Shaping a nanobody against Staphylococcus aureus PtpB

The target, the low molecular weight protein-tyrosine-phosphatase PtpB: MKILFVCTGNTCRSPLAESIAKEVMPNHQFESRGIFAVNNQGVSNYVEDLVEEHHLAETTLSQQFTEADLKADIILTMSYSHKELIEAHFGLQNHVFTLHEYVKEAGEVIDPYGGTKEMYVHTYEELVSLILKLKDIIC

The starting nanobody: QLQLVESGGGLVQAGGSLRLSCTASGSTSVMGWFRQGPGKEREFVAYILVSSGSTYYADSVKGRFTISRDNAKNTLYLQMNSLKSEDTAVYYCAALPAYPADSAVVWGKGTRVTVSS

Backbone model:
Amino acid sequence: MKILFVCTGNTCRSPLAESIAKEVMPNHQFESRGIFAVNNQGVSNYVEDLVEEHHLAETTLSQQFTEADLKADIILTMSYSHKELIEAHFGLQNHVFTLHEYVKEAGEVIDPYGGTKEMYVHTYEELVSLILKLKDIIC
Amino acid sequence: QLQLVESGGGLVQAGGSLRLSCTASGSTSVMGWFRQGPGKEREFVAYILVSSGSTYYADSVKGRFTISRDNAKNTLYLQMNSLKSEDTAVYYCAALPAYPADSAVVWGKGTRVTVSS
Repeated sequence: MKILFVCTGNTCRSPLAESIAKEVMPNHQFESRGIFAVNNQGVSNYVEDLVEEHHLAETTLSQQFTEADLKADIILTMSYSHKELIEAHFGLQNHVFTLHEYVKEAGEVIDPYGGTKEMYVHTYEELVSLILKLKDIIC
Repeated sequence: QLQLVESGGGLVQAGGSLRLSCTASGSTSVMGWFRQGPGKEREFVAYILVSSGSTYYADSVKGRFTISRDNAKNTLYLQMNSLKSEDTAVYYCAALPAYPADSAVVWGKGTRVTVSS
């Protein structure tokens, strides 16, 4: 199964989700995209630190979300605004959800950009919780 | 080819206001503003969905910045109020072309905003 995580720039939330998911569920394919990504950028420093600290799968470079990505089995956005953007640009899609709604939780993954290391740690902890629930659904 | 031309950047004192403009040469489905400060990564500021008019903002600018669009002029605006030194950056217009749907994001060349104390 191929699953995409989507955020705005693909340097904070979605690549962290990708690295966590690859570690937790090595038998599935995970990638990430940004709806307004500059291609081939590295992740933010705090994300890189978290990936090293927790021995997660190696981070990937940023990639812009394109029409070809609609071929993924499931698309999981970090926020409702990302889902609305995909629907506005590409039309309604049966396989696009927020990560929270897919695992039957309220809320969105808050953007830690410009924040403290502690905010990135909280984002990491939230993503771990959500991705463990994702594992219970798809495995 | 969709092209984006920004204008309205300049030097402004802290607490002041500035309005950025971005004119698109063709139809867009989503338009937005990003910025890159000295020594920083490119940062999301705001975007607008063209068809619905729905707007979304980064937390750092909520309540101070307003994104809007003039459909007749095909022009995106960013009204920036209560400016802080931290808002000093090159501001980039970005858009998703309405057609074809597989087009890459288009970026403008940027307009510089300097907020002096």

The site combines target loop residues, including I35, F36 and Q64, with helical residues, including E67, S81, E84, L85 and H89. Numbering is sequential along each chain, not by an antibody scheme. All structures and binding effects here come from computation, not experiment. Each step makes replacements in the working design, the best binder so far.

What follows from V to I at position 30, L to R at 96 and A to R at 101? Computed binding goes down sharply. No reliable pose remains. Binder L96 had rested against target F36 and H89, where a charge may be unwelcome, but the three effects cannot be separated.

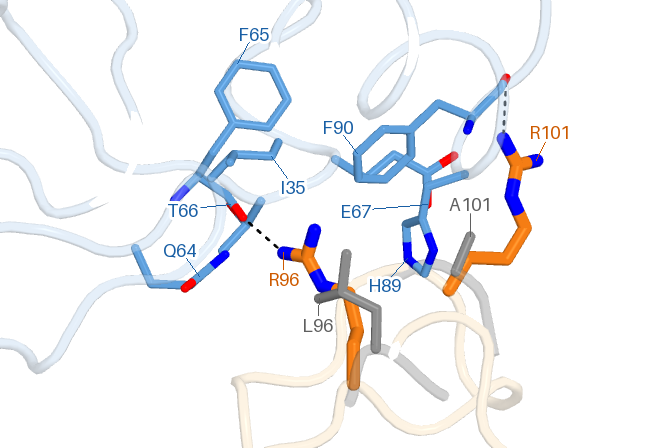
L to R at 96 and A to R at 101 near target Q64, E67 and H89, with old side chains gray, new ones orange and target residues blue. Each close-up shows one of several predicted models, with close polar atoms joined by dashes; the text follows the consensus of the predictions, so the two can differ.

What about S to Q at position 29, S to A at 103 and V to S at 105? The modelled interaction gets much weaker. Binder S29 had hydrogen-bonded to target H89, and V105 had touched target F36 and Q64. The new placement is too uncertain to explain the loss.

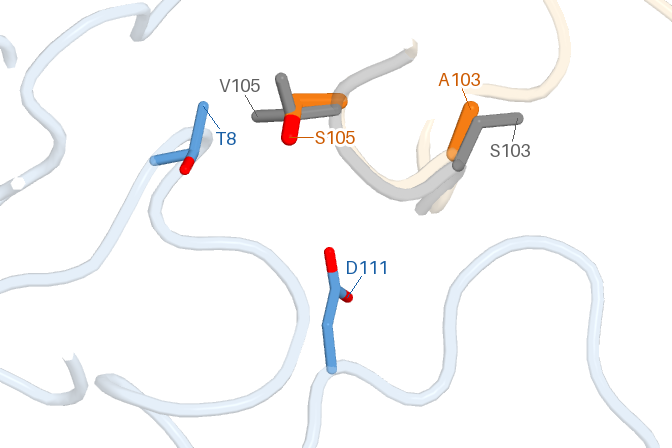
V to S at 105 and S to A at 103, with the old binder overlaid on the new pose and target T8 and D111 drawn.

Does D to S at position 102 matter? It is predicted to bind slightly better, and is kept. The aspartate sat near target E67, which serine only grazes, so relief of repulsion between negative charges is the likely reason.

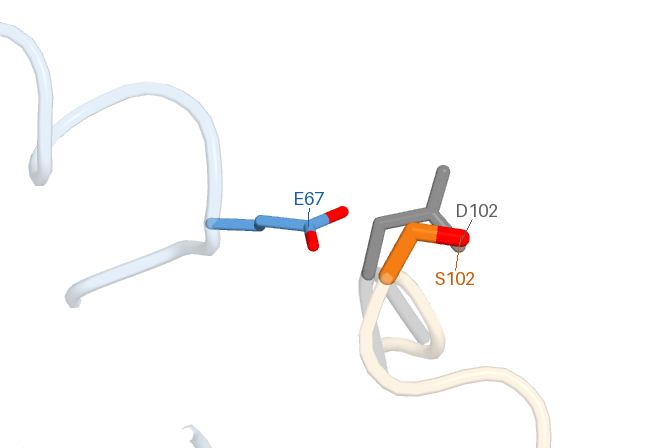
D to S at 102 beside target E67.

How does L to W at position 49 fare? It is far inferior by the score. Leucine nestled against target E84, L85 and A88, whereas tryptophan yields no dependable pose. Its double ring is probably too bulky for this helix surface.

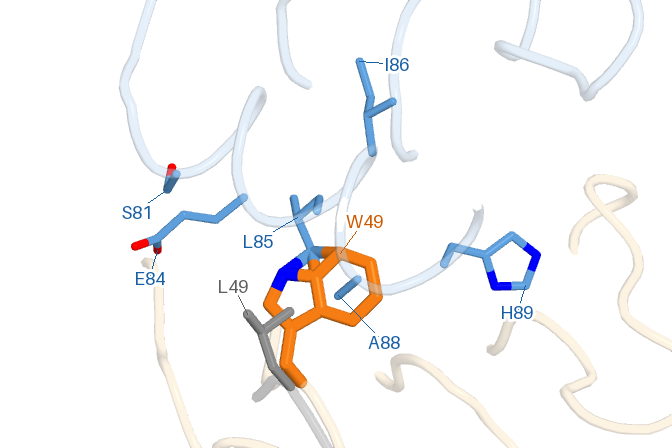
L to W at 49 near target E84, L85 and A88.

What comes of S to H at position 29, A to T at 101 and V to S at 105? Computed binding goes up, and all three carry forward. Binder H29 adds packing and a hydrogen bond to the backbone of target H89, while T101 bonds to that histidine through its own backbone. Binder S105 stays against target F36 and hydrogen-bonds to Q64. The polar contacts may help, though no single replacement can be credited.

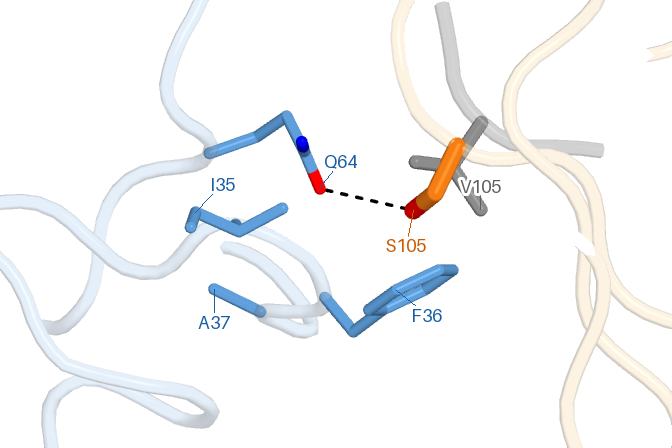
V to S at 105 near target F36 and Q64.

And T to A at position 101, S to D at 102 and S to V at 105? These are predicted to destabilize the complex greatly. The binder has no convincing placement. Returning an acid near target E67 and removing the hydroxyl that bonded to target Q64 may both contribute.

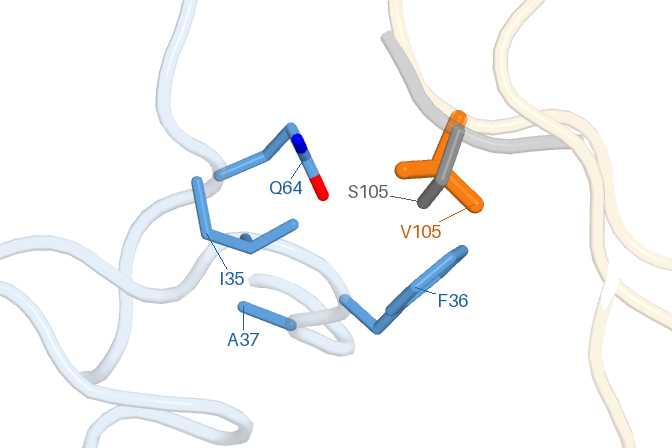
S to V at 105 near target F36 and Q64.

What happens with H to S at position 29, S to K at 52 and L to Y at 96? The modelled interaction gets stronger, making this the working design. Binder Y96 retains leucine's contacts with target F36 and H89, reaches I35 and L85, and hydrogen-bonds to Q64 and the I35 backbone. A ring tipped with a hydroxyl seems suited to this greasy patch with polar edges. However, position 52, previously without a steady partner, also gains a salt bridge to target E84, so the credit cannot be assigned. Binder S29 still bonds to target H89.

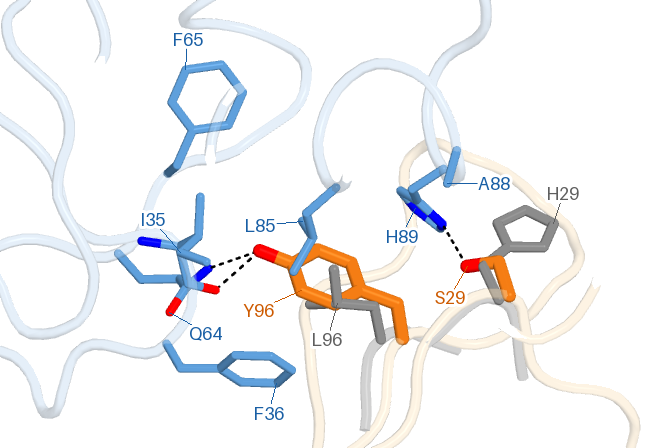
L to Y at 96 and H to S at 29 among target I35, F36, Q64, L85 and H89.

What does S to K at position 102 do? Computed binding is essentially level, so serine stays. Lysine forms a salt bridge with target E67 and touches F90, but binder K52 loses its bridge to target E84. Gains and losses may cancel.

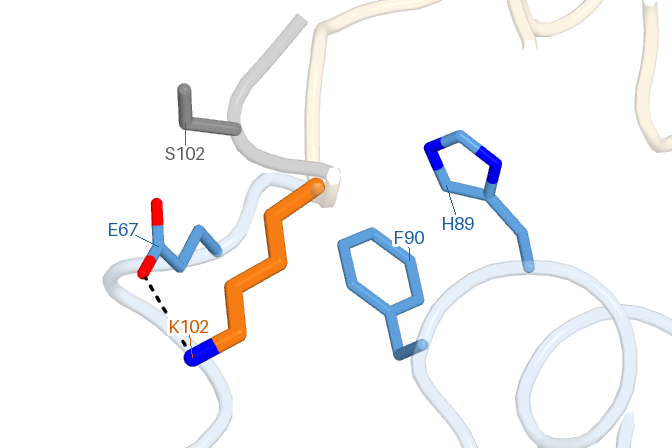
S to K at 102 near target E67 and F90.

How about Y to I at position 96, S to L at 102 and S to V at 105? This variant is predicted to bind much worse. Binder I96 touches only target F36 and H89, without tyrosine's hydrogen bonds, and L102 hardly reaches target E67. New contact between binder V105 and target Q64 apparently cannot compensate.

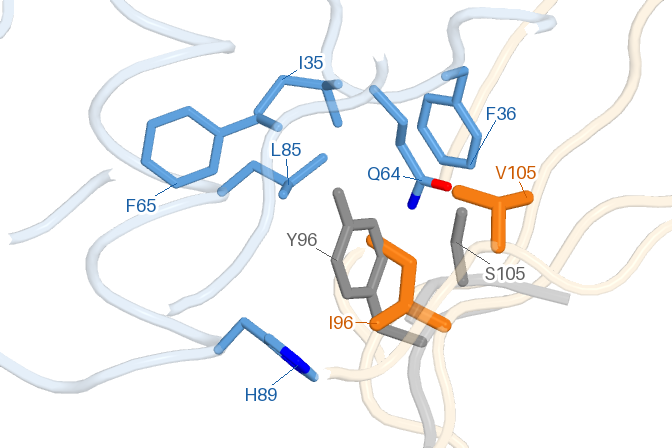
Y to I at 96 and S to V at 105 near target I35, F36 and Q64.

What if Y to I at position 96 and S to V at 105 come with T to R at 101? The result is again far inferior by the score. Arginine turns threonine's hydrogen bond with target E67 into a salt bridge, but the missing tyrosine contacts plausibly matter more.

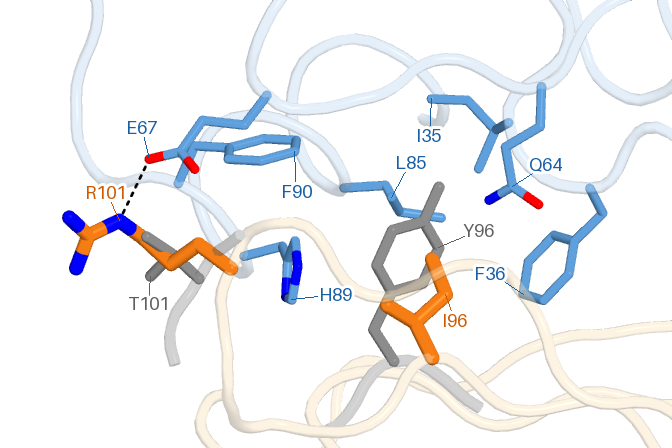
Y to I at 96 and T to R at 101 near target F36, E67 and H89.

Where do V to I at position 30, Y to L at 96 and S to V at 105 lead? Computed binding drops steeply. Binder I30 gains contact with target H89, while position 96 loses target I35, Q64 and L85. Suspicion falls on losing tyrosine, although valine at 105 again accompanies it.

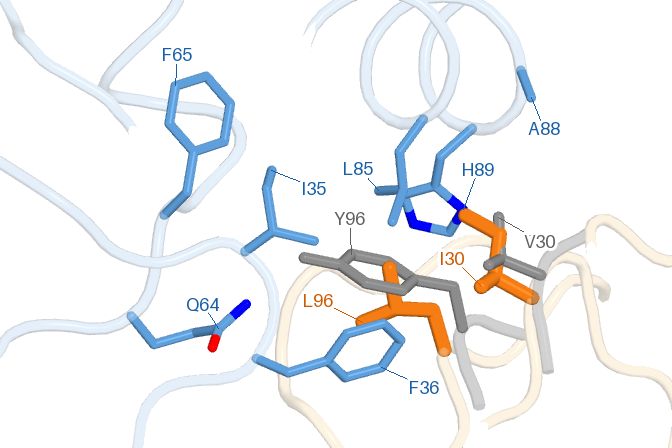
Y to L at 96 and V to I at 30 near target F36, L85 and H89.

What is the effect of Y to N at position 56, A to F at 95 and T to N at 101? The modelled interaction becomes far weaker. Binder Y56 had leaned on target S81 and bonded to E84, while A95 only brushed target F36. Shorter reach at 56 or crowding at 95 could be responsible, but there is no trustworthy pose to check.

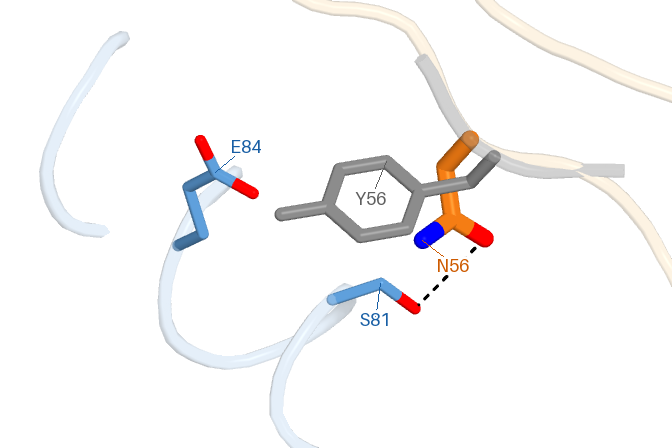
Y to N at 56 beside target S81 and E84.

How do V to A at position 30, L to I at 49 and T to S at 101 compare? Predicted binding hardly moves, and they are not adopted. These positions give up target F36, A88 and E67 respectively, while binder S54 gains a hydrogen bond to target E84. Modest changes here seem tolerable, perhaps through compensation.

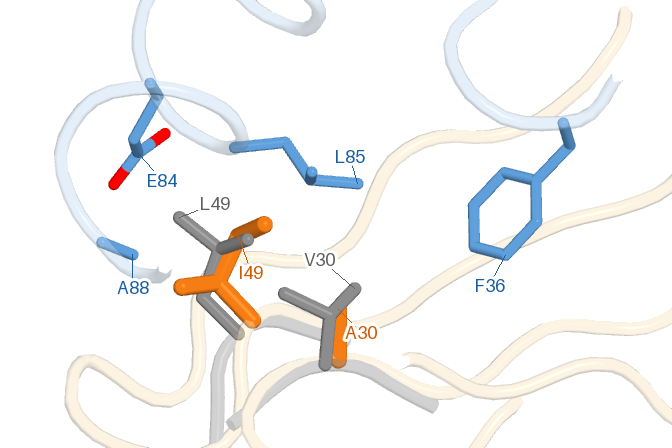
L to I at 49 and V to A at 30 near target F36, L85 and A88.

Does S to N at position 102 make a difference? The two are about equal by the score, and serine remains. Both lie against target E67, consistent with this position accepting several polar, non-acidic side chains.

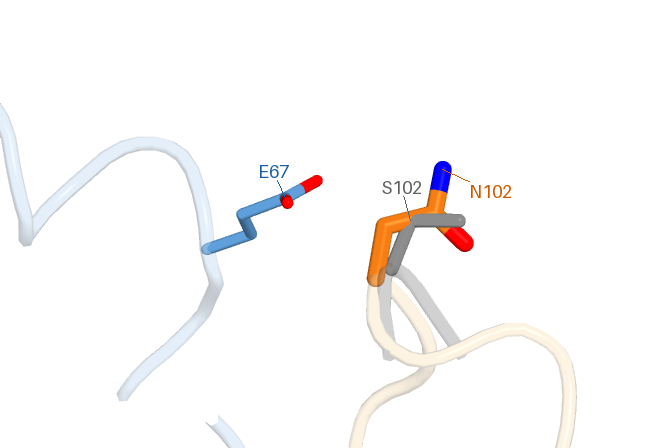
S to N at 102 beside target E67.

What about Y to Q at position 96 alone? It is predicted to destabilize the complex severely. Glutamine keeps the hydrogen bond to the target's I35 backbone and adds one to H89, but loses the Q64 bond and the packing against I35 and L85. Binder Y47 also loses target I35 and F36. This isolates tyrosine's value and suggests that hydrogen bonding cannot replace the space its ring fills.

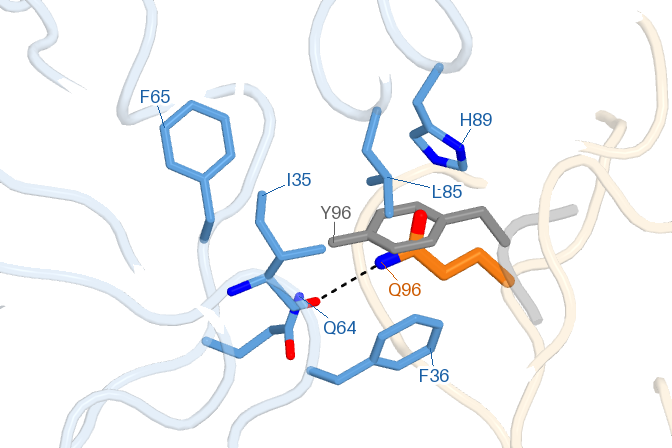
Y to Q at 96 among target I35, F36, Q64, L85 and H89.

What results from Y to L at position 96, T to A at 101 and S to V at 105? Computed binding goes down. Positions 96 and 101 lose their hydrogen bonds to target I35, Q64, E67 and H89. The contacts do not explain why the decline is milder than in other steps that remove this tyrosine.

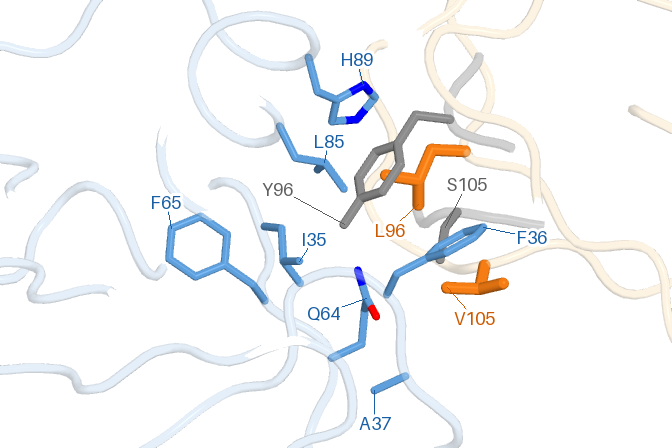
Y to L at 96 and S to V at 105 near target I35, F36 and Q64.

How does the binder respond to S to Y at position 29, Y to F at 47 and Y to Q at 56? It is predicted to bind far worse. Its position on the target becomes uncertain. Binder Y47 had hydrogen-bonded to the side chain and backbone of target S81, and phenylalanine lacks the necessary hydroxyl, though either other replacement could also be responsible.

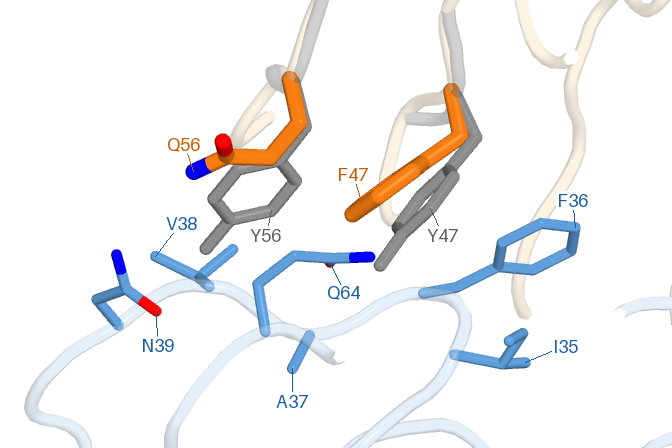
Y to F at 47 and Y to Q at 56, with the old binder overlaid on the new pose and target F36, V38 and Q64 drawn.

The best design overall is predicted to bind far better than the start. It carries S to K at position 52, L to Y at 96, A to T at 101, D to S at 102 and V to S at 105.

Its sequence: QLQLVESGGGLVQAGGSLRLSCTASGSTSVMGWFRQGPGKEREFVAYILVSKGSTYYADSVKGRFTISRDNAKNTLYLQMNSLKSEDTAVYYCAAYPAYPTSSASVWGKGTRVTVSS

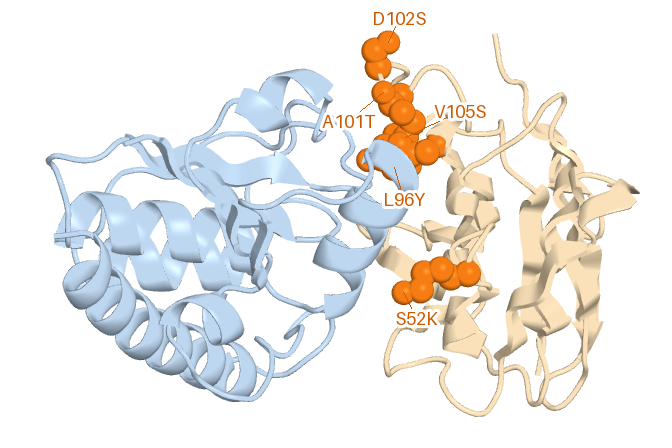
The whole final complex, with the target pale blue, the binder pale orange and side chains that differ from the start as orange spheres.

The predictions most clearly favor tyrosine at binder position 96, packing among target I35, F36, L85 and H89 while hydrogen-bonding at the edge. They also favor a moderately sized aliphatic residue at 49. With support only from combined replacements, they favor binder Y47 and Y56 against target S81, K52 opposite target E84, and small polar residues at 101 and 105.

At binder position 102, facing target E67, serine, asparagine and lysine fare alike, while aspartate is slightly disfavored. The predictions argue against tryptophan at 49, against giving up the tyrosine at 96, and against assuming that an extra salt bridge improves the whole interface.